Scientist: An arginine on one of the target's strands meets backbone from both CDR1 and CDR3 of our nanobody. The target is large ribosomal subunit protein eL14.

Its sequence is: MTAIEVGRICVKATGREAGKRCVIVDLADKSFVLVTGPKSVTGVRRRRANINHVEPLQDKVEIKRGATDEEVAEALKKLEKQKK

The starting nanobody, numbered sequentially rather than by an antibody scheme, is: QVQLQESGGGLVQAGGSLRLSCTVSGRIGSDDFMGWFRQAAGKGREFVAAMVWGGSVTYHTDSVKGRFTISKDSAKNTMYLQMNSLKPEDTAVYYCAHERLGYAAKAVSDYDNWGQGTQVTVSS

This is the structural model for those sequences.
């Protein structure tokens, strides 16, 4: 079972952004997380998301809580290079 | 890296059903996207359905929701598209596709491995 945590890569399950990947950057409360794609990379805007509307994936990136969109974009590029 | 082969296409009357298969040679990662796309004559490829290989979430374009179902058999390394209540508008070459660490499951441009395609023709 994959955990809901800072740095977890997810996919949006519903809504306008369905099918797009995003990264959890903060744990807002028991029902909501703060996610970003960031928009420039995946198309997902930095916003609160209901945890029932995201599915966590196996991959994570190493970021600090509250990481900026630029920091998340860089972490995703590093992960891509490691996986290719 | 992976090779994809579609099968199961053919000619069917409107209202009928077909099941497409996509057999994959090579490893599919649990976070990878697998998808079905289609191309009608004179048009570009369009999204039909997709899944995260190791996950439970699936996506379908609106015009096929309730009629088409994407699924898989992990042991056979095979993805399926069950197509029910077929309409003449569904006539197209259907392609399966794979991407690793892409960002959008519905975007044609994010997929870098494609099958050869299988023709589906729905007569009225």
């Amino acid at each position: 079972m994959t955990a809901i945590e800072v740095g977890r890569i997810c996919v949006k399950a519903t809504g306008r952004e369905a099918g797009k990947r995003c990264v959890i950057v903060d744990l807002a409360d028991k029902s909501f997380v703060l996610v970003t794609g960031p928009k420039s990379v995946t198309g997902v805007r930095r916003r609160r998301a209901n945890i029932n509307h995201v599915e966590p994936l196996q991959d994570k990136v190493e970021i600090k809580r509250g990481a900026t969109d630029e920091e998340v974009a860089e972490a995703l590029k590093k992960l891509e290079k490691q996986k290719k | 890296q992976v090779q994809l082969q579609e099968s199961g296409g053919g000619l069917v009357q409107a209202g009928g059903s077909l099941r497409l298969s996509c057999t994959v040679s090579g490893r599919i990662g649990s976070d990878d996207f697998m998808g079905w796309f289609r191309q009608a004559a004179g048009k570009g490829r369009e999204f039909v359905a997709a899944m995260v290989w190791g996950g439970s979430v699936t996506y379908h374009t609106d015009s096929v929701k309730g009629r088409f179902t994407i699924s898989k058999d992990s042991a056979k390394n095979t993805m399926y598209l069950q197509m029910n209540s077929l309409k003449p508008e569904d006539t197209a070459v259907y392609y399966c596709a794979h991407e690793r660490l892409g960002y959008a499951a519905k975007a044609v441009s994010d997929y870098d491995n494609w099958g050869q395609g299988t023709q589906v023709t729905v007569s009225s």

Colleague: That arginine is R21. Every structure and effect on binding here is computed, not measured. Each design is compared with the best so far, which I call the template.

Scientist: What comes of G to M at position 102, in CDR3?

Colleague: A large predicted loss. The glycine's backbone hydrogen-bonds to target R21, whereas methionine only grazes R21 and E80, and binder K106 loses its packing against target A18. Glycine needs little room and allows unusual backbone angles, so I infer that the loop relies on one of those properties.

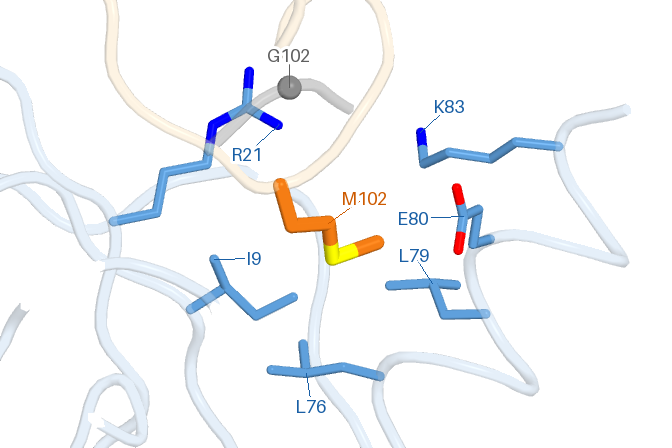
G to M at position 102, with the old side chain gray, the new one orange, and target residues including R21 and E80 blue. Here and below, any dashes link polar atoms that lie close in one sampled model; the discussion ignores those that don't recur across predictions.

Scientist: And D to L at position 31, in CDR1, with A to P at position 104, in CDR3?

Colleague: That design is far less likely to bind, by the model. In the template, D31 rests against target L57 and Q58, hydrogen-bonds to the backbone of Q58 and D59, and bonds to R21 through its own backbone. Binder A104 just brushes target G19 and K20. The edited nanobody cannot be placed reliably, so its contacts are unknown. Leucine's side chain cannot hydrogen-bond and proline constrains a loop, so either could be responsible.

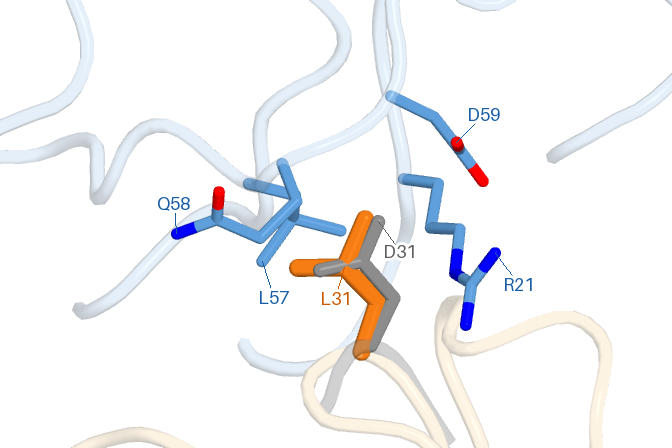
D to L at position 31, laid onto the template's pose, with target R21, L57, Q58 and D59.

Scientist: What about D to K at position 31 with G to E at position 55, in CDR2?

Colleague: The predicted loss is large, and the pose is too uncertain to read. Lysine would bring a long, positive side chain near target R21. Binder G55 lightly touches target E55, so glutamate there would face another acid. Either repulsion is plausible, but this design cannot separate them.

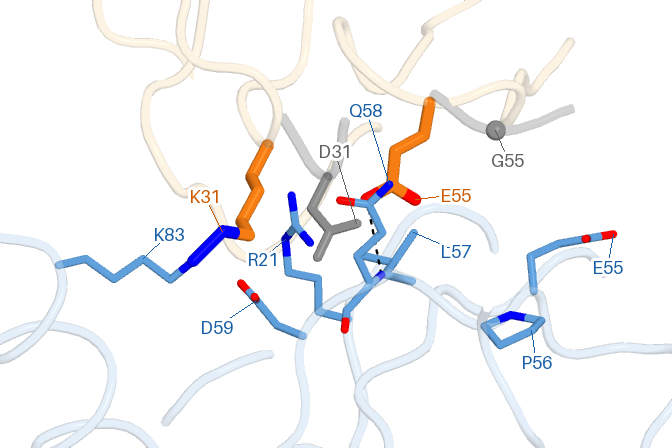
D to K at position 31 and G to E at position 55, with target residues including R21, E55 and D59.

Scientist: Suppose CDR1 takes D to T at position 31 and D to S at position 32.

Colleague: By the model, binding becomes much less likely. T31 packs against target L57 and D59 and hydrogen-bonds to D59 and K83, but lacks the aspartate's bonds to R21 and Q58. Binder D32 skims target R21, while serine finds no lasting partner. The rearranged bonds may matter, or the removal of negative charge near that arginine.

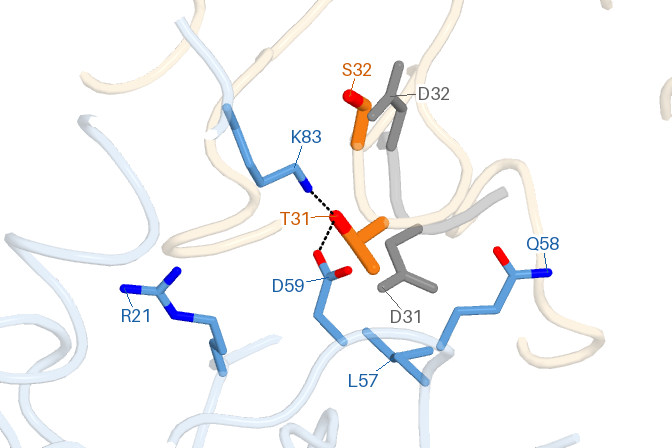
D to T at position 31 and D to S at position 32, with target R21, L57, Q58, D59 and K83.

Scientist: How does S to Y at position 30, also in CDR1, fare?

Colleague: The prediction is essentially unchanged, so the template stays. Serine hardly reaches target Q58, and tyrosine packs against it. Apparently, covering more of this polar residue adds little.

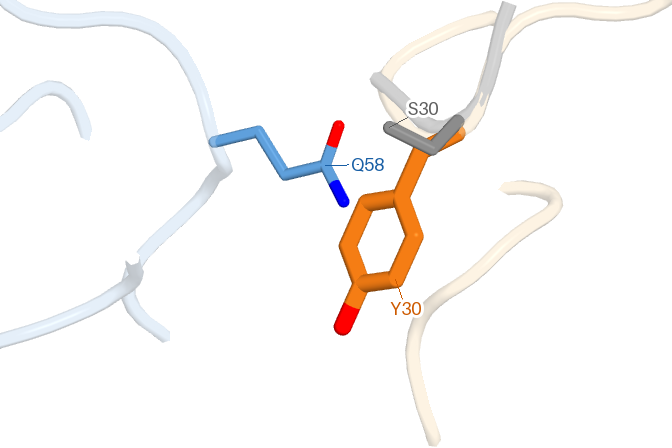
S to Y at position 30, with target Q58.

Scientist: And G to D at position 55?

Colleague: That is a predicted loss. Where glycine makes only glancing contact, aspartate presses against target E55, acid against acid. Binder S56 and V57 also lose their backbone hydrogen bonds to E55. Repulsion probably unsettles this stretch of CDR2.

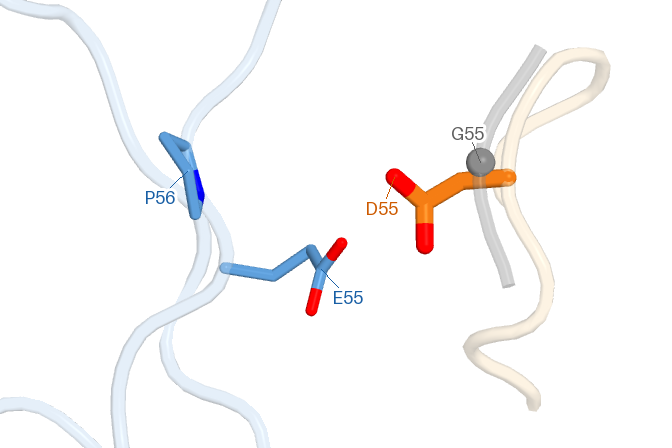
G to D at position 55, with target E55 and P56.

Scientist: What happens with Y to A at position 59, in CDR2, plus G to E at position 102?

Colleague: The design is far less likely to bind, by the model. Binder Y59 lies across target V11, A13, A18 and G19 and hydrogen-bonds to the backbone of K12. Such small residues leave room for a ring, and alanine could not cover them. Glutamate, meanwhile, replaces the glycine that bonds to target R21. No dependable pose emerges, and neither edit can be singled out.

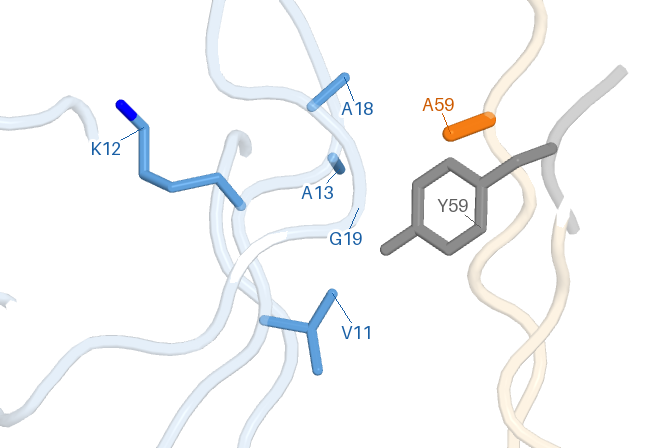
Y to A at position 59, with target V11, K12, A13, A18 and G19.

Scientist: What does D to A at position 31 do by itself?

Colleague: It brings a large predicted loss. Alanine keeps the backbone bond to target R21 but gives up the packing and hydrogen bonds along the target's L57 to D59 loop. New packing of binder V52 against target V11 does not compensate. With a lone edit, the loss traces to this side chain, probably through its hold on that loop.

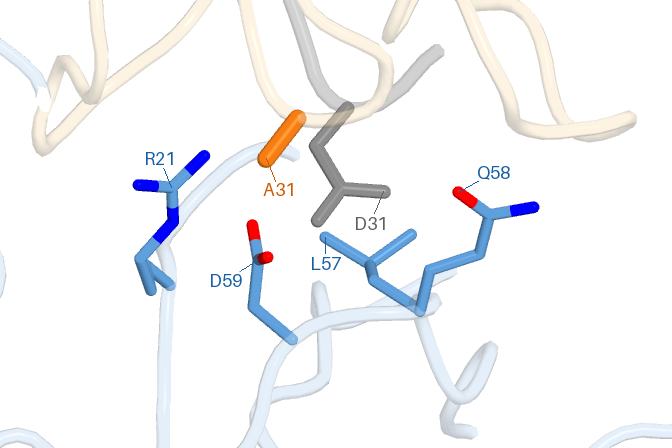
D to A at position 31, with target R21, L57, Q58 and D59.

Scientist: And D to N at position 31 together with G to S at position 102?

Colleague: Much less likely to bind, by the model, with no trustworthy placement to inspect. Both edits look mild, since asparagine keeps aspartate's shape and serine is small. But both replace residues whose backbones bond to target R21, and I cannot say which is costly.

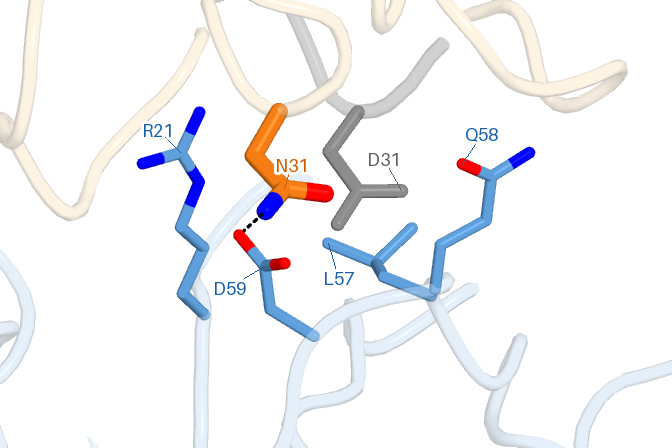
D to N at position 31, with target R21, L57, Q58 and D59.

Scientist: What about D to S at position 31?

Colleague: It comes out about level in the prediction, and the template keeps D31. Serine packs against target L57 and hydrogen-bonds to D59, though it drops the contacts with Q58 and R21. Elsewhere, binder L101 gains a backbone bond to target R21, and binder V52 meets target V11. So the negative charge is dispensable. The contrast with alanine suggests that a short side chain bonding to this loop is what counts. Threonine also bonds there in a losing design, but it is branched and comes with a second edit.

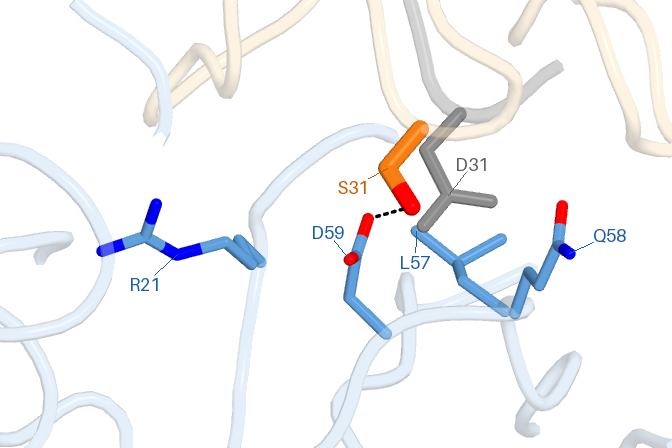
D to S at position 31, with target R21, L57, Q58 and D59.

Scientist: How about A to S at position 104?

Colleague: A predicted gain, and this design becomes the template. Serine, like alanine, only brushes target G19 and K20, so the contacts do not explain the improvement.

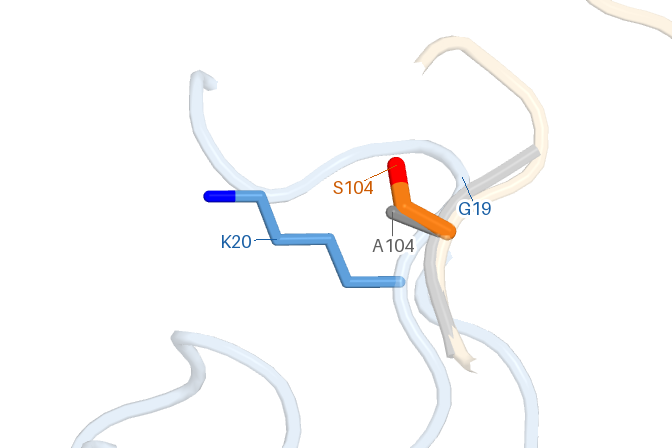
A to S at position 104, with target G19 and K20.

Scientist: On that template, what does L to F at position 101, in CDR3, give?

Colleague: No appreciable predicted change, so it is not adopted. In this template the leucine lies against target K84. Phenylalanine instead lies along L79, E80 and K83 of the target's helix, apparently an even trade.

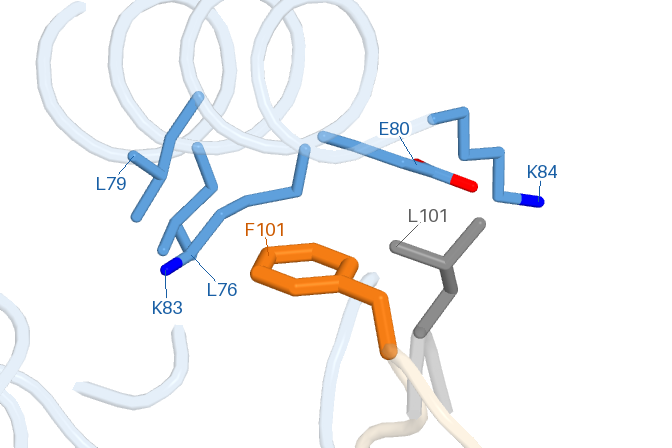
L to F at position 101, with target L76, L79, E80, K83 and K84.

Scientist: And L to F at position 101 combined with A to I at position 105, further along CDR3?

Colleague: This design is more likely to bind, by the model, and both edits enter the template. F101 again leaves target K84 for the helix, and now also packs against R21. I105 keeps alanine's packing and backbone-to-backbone bond with target G19. Binder V52 gains packing with target L57, and binder Y59 a hydrogen bond to target E55. In exchange, target R21 loses its bond to binder D31 and its packing with F33, and binder S56 loses a bond to E55. Since phenylalanine alone is neutral, isoleucine seems to tip the balance, perhaps because its branched side chain favors an extended backbone. Whether it helps without F101 is unknown.

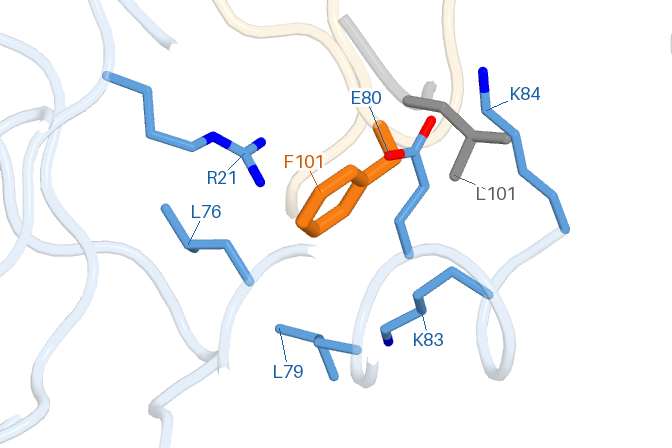
L to F at position 101, with target R21, L76, L79, E80, K83 and K84.

Scientist: What follows from R to N at position 100, in CDR3?

Colleague: Neither a predicted gain nor a loss, so R100 stays. Arginine scarcely meets target K83, while asparagine hydrogen-bonds to its backbone. A new bond may merely replace one with water, which could explain the tie.

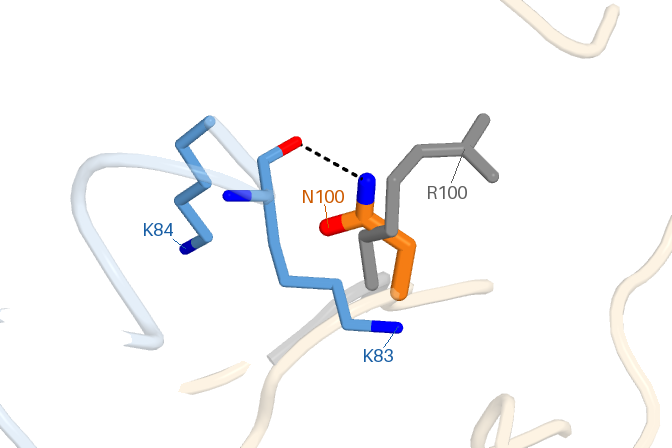
R to N at position 100, with target K83 and K84.

Scientist: And next door, E to T at position 99?

Colleague: By the model, binding becomes more likely, and T99 joins the template. The glutamate forms a salt bridge with target K84, which threonine only grazes. However, the backbone of binder F101 now bonds to K84, and binder Y103 gains packing against target E80. I infer that releasing the lysine lets CDR3 settle better against the end of the helix.

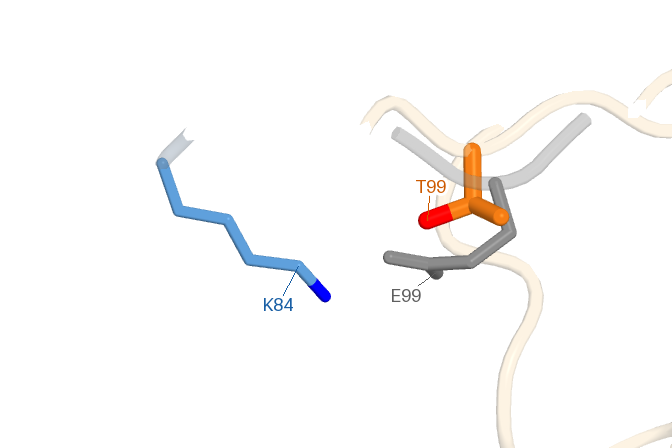
E to T at position 99, with target K84.

Scientist: What about G to R at position 55?

Colleague: The prediction holds roughly steady, and the template keeps glycine. Arginine goes well beyond glycine's faint contact, packing against target E55 and L57 and hydrogen-bonding to T2 and the backbone of P56. But binder V52 loses its packing with target E55 and L57, and binder S56 its backbone bond to E55. Arginine avoids aspartate's repulsion, yet seems to win contacts at its neighbors' expense.

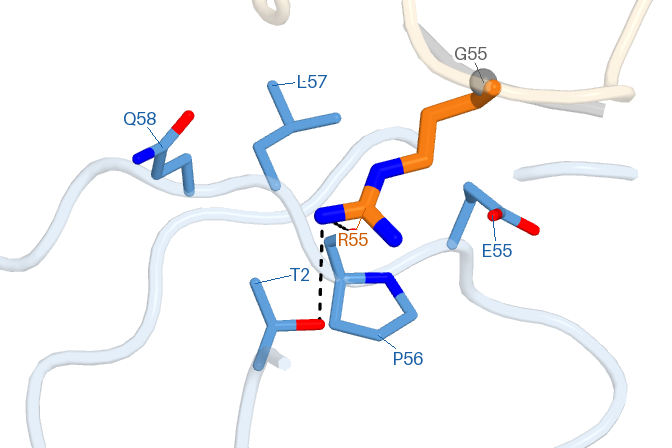
G to R at position 55, with target T2, E55, P56, L57 and Q58.

Scientist: Which design is best overall?

Colleague: The one carrying E to T at position 99, L to F at position 101, A to S at position 104 and A to I at position 105, all in CDR3. It is a large predicted gain over the start, and its interface is modelled with confidence.

Its sequence is: QVQLQESGGGLVQAGGSLRLSCTVSGRIGSDDFMGWFRQAAGKGREFVAAMVWGGSVTYHTDSVKGRFTISKDSAKNTMYLQMNSLKPEDTAVYYCAHTRFGYSIKAVSDYDNWGQGTQVTVSS

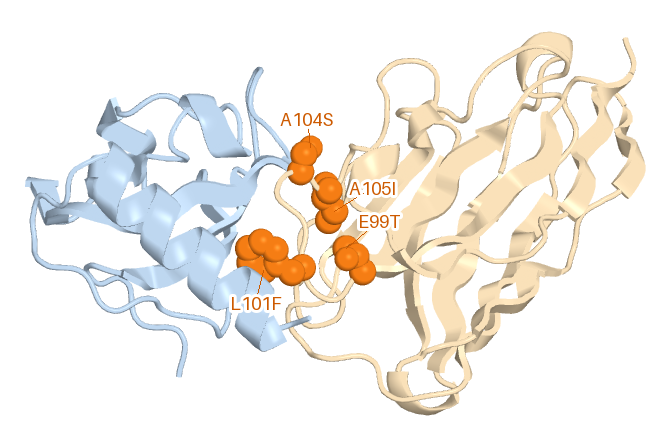
The whole final complex, with the target pale blue, the binder pale orange, and side chains that differ from the start as orange spheres.

Scientist: So what does this target want from a binder?

Colleague: The predictions favor a CDR3 whose backbone pairs with the target's strand, with binder G102 and Y103 bonding to R21 and binder I105 to G19. The rings of F101 and Y103 cover the neighboring helical surface, with F101 favored in company with I105. Serine is preferred to alanine at position 104, and threonine to glutamate at position 99, even at the cost of a salt bridge. In the final design, target K84 pairs with binder D112.

Outside CDR3, they favor aspartate or serine at position 31, bonding to the target's loop around D59. The best design also keeps Y59 over the patch of small target residues, F33 on target V11, and V52, S56 and V57 around target E55, though no single edit tests these.

The predictions argue against alanine at position 31, an acid at position 55, and replacing G102, most clearly with methionine. Extra contacts from positions 30, 55 and 100 bring no predicted benefit, so judge a new contact together with whatever it displaces.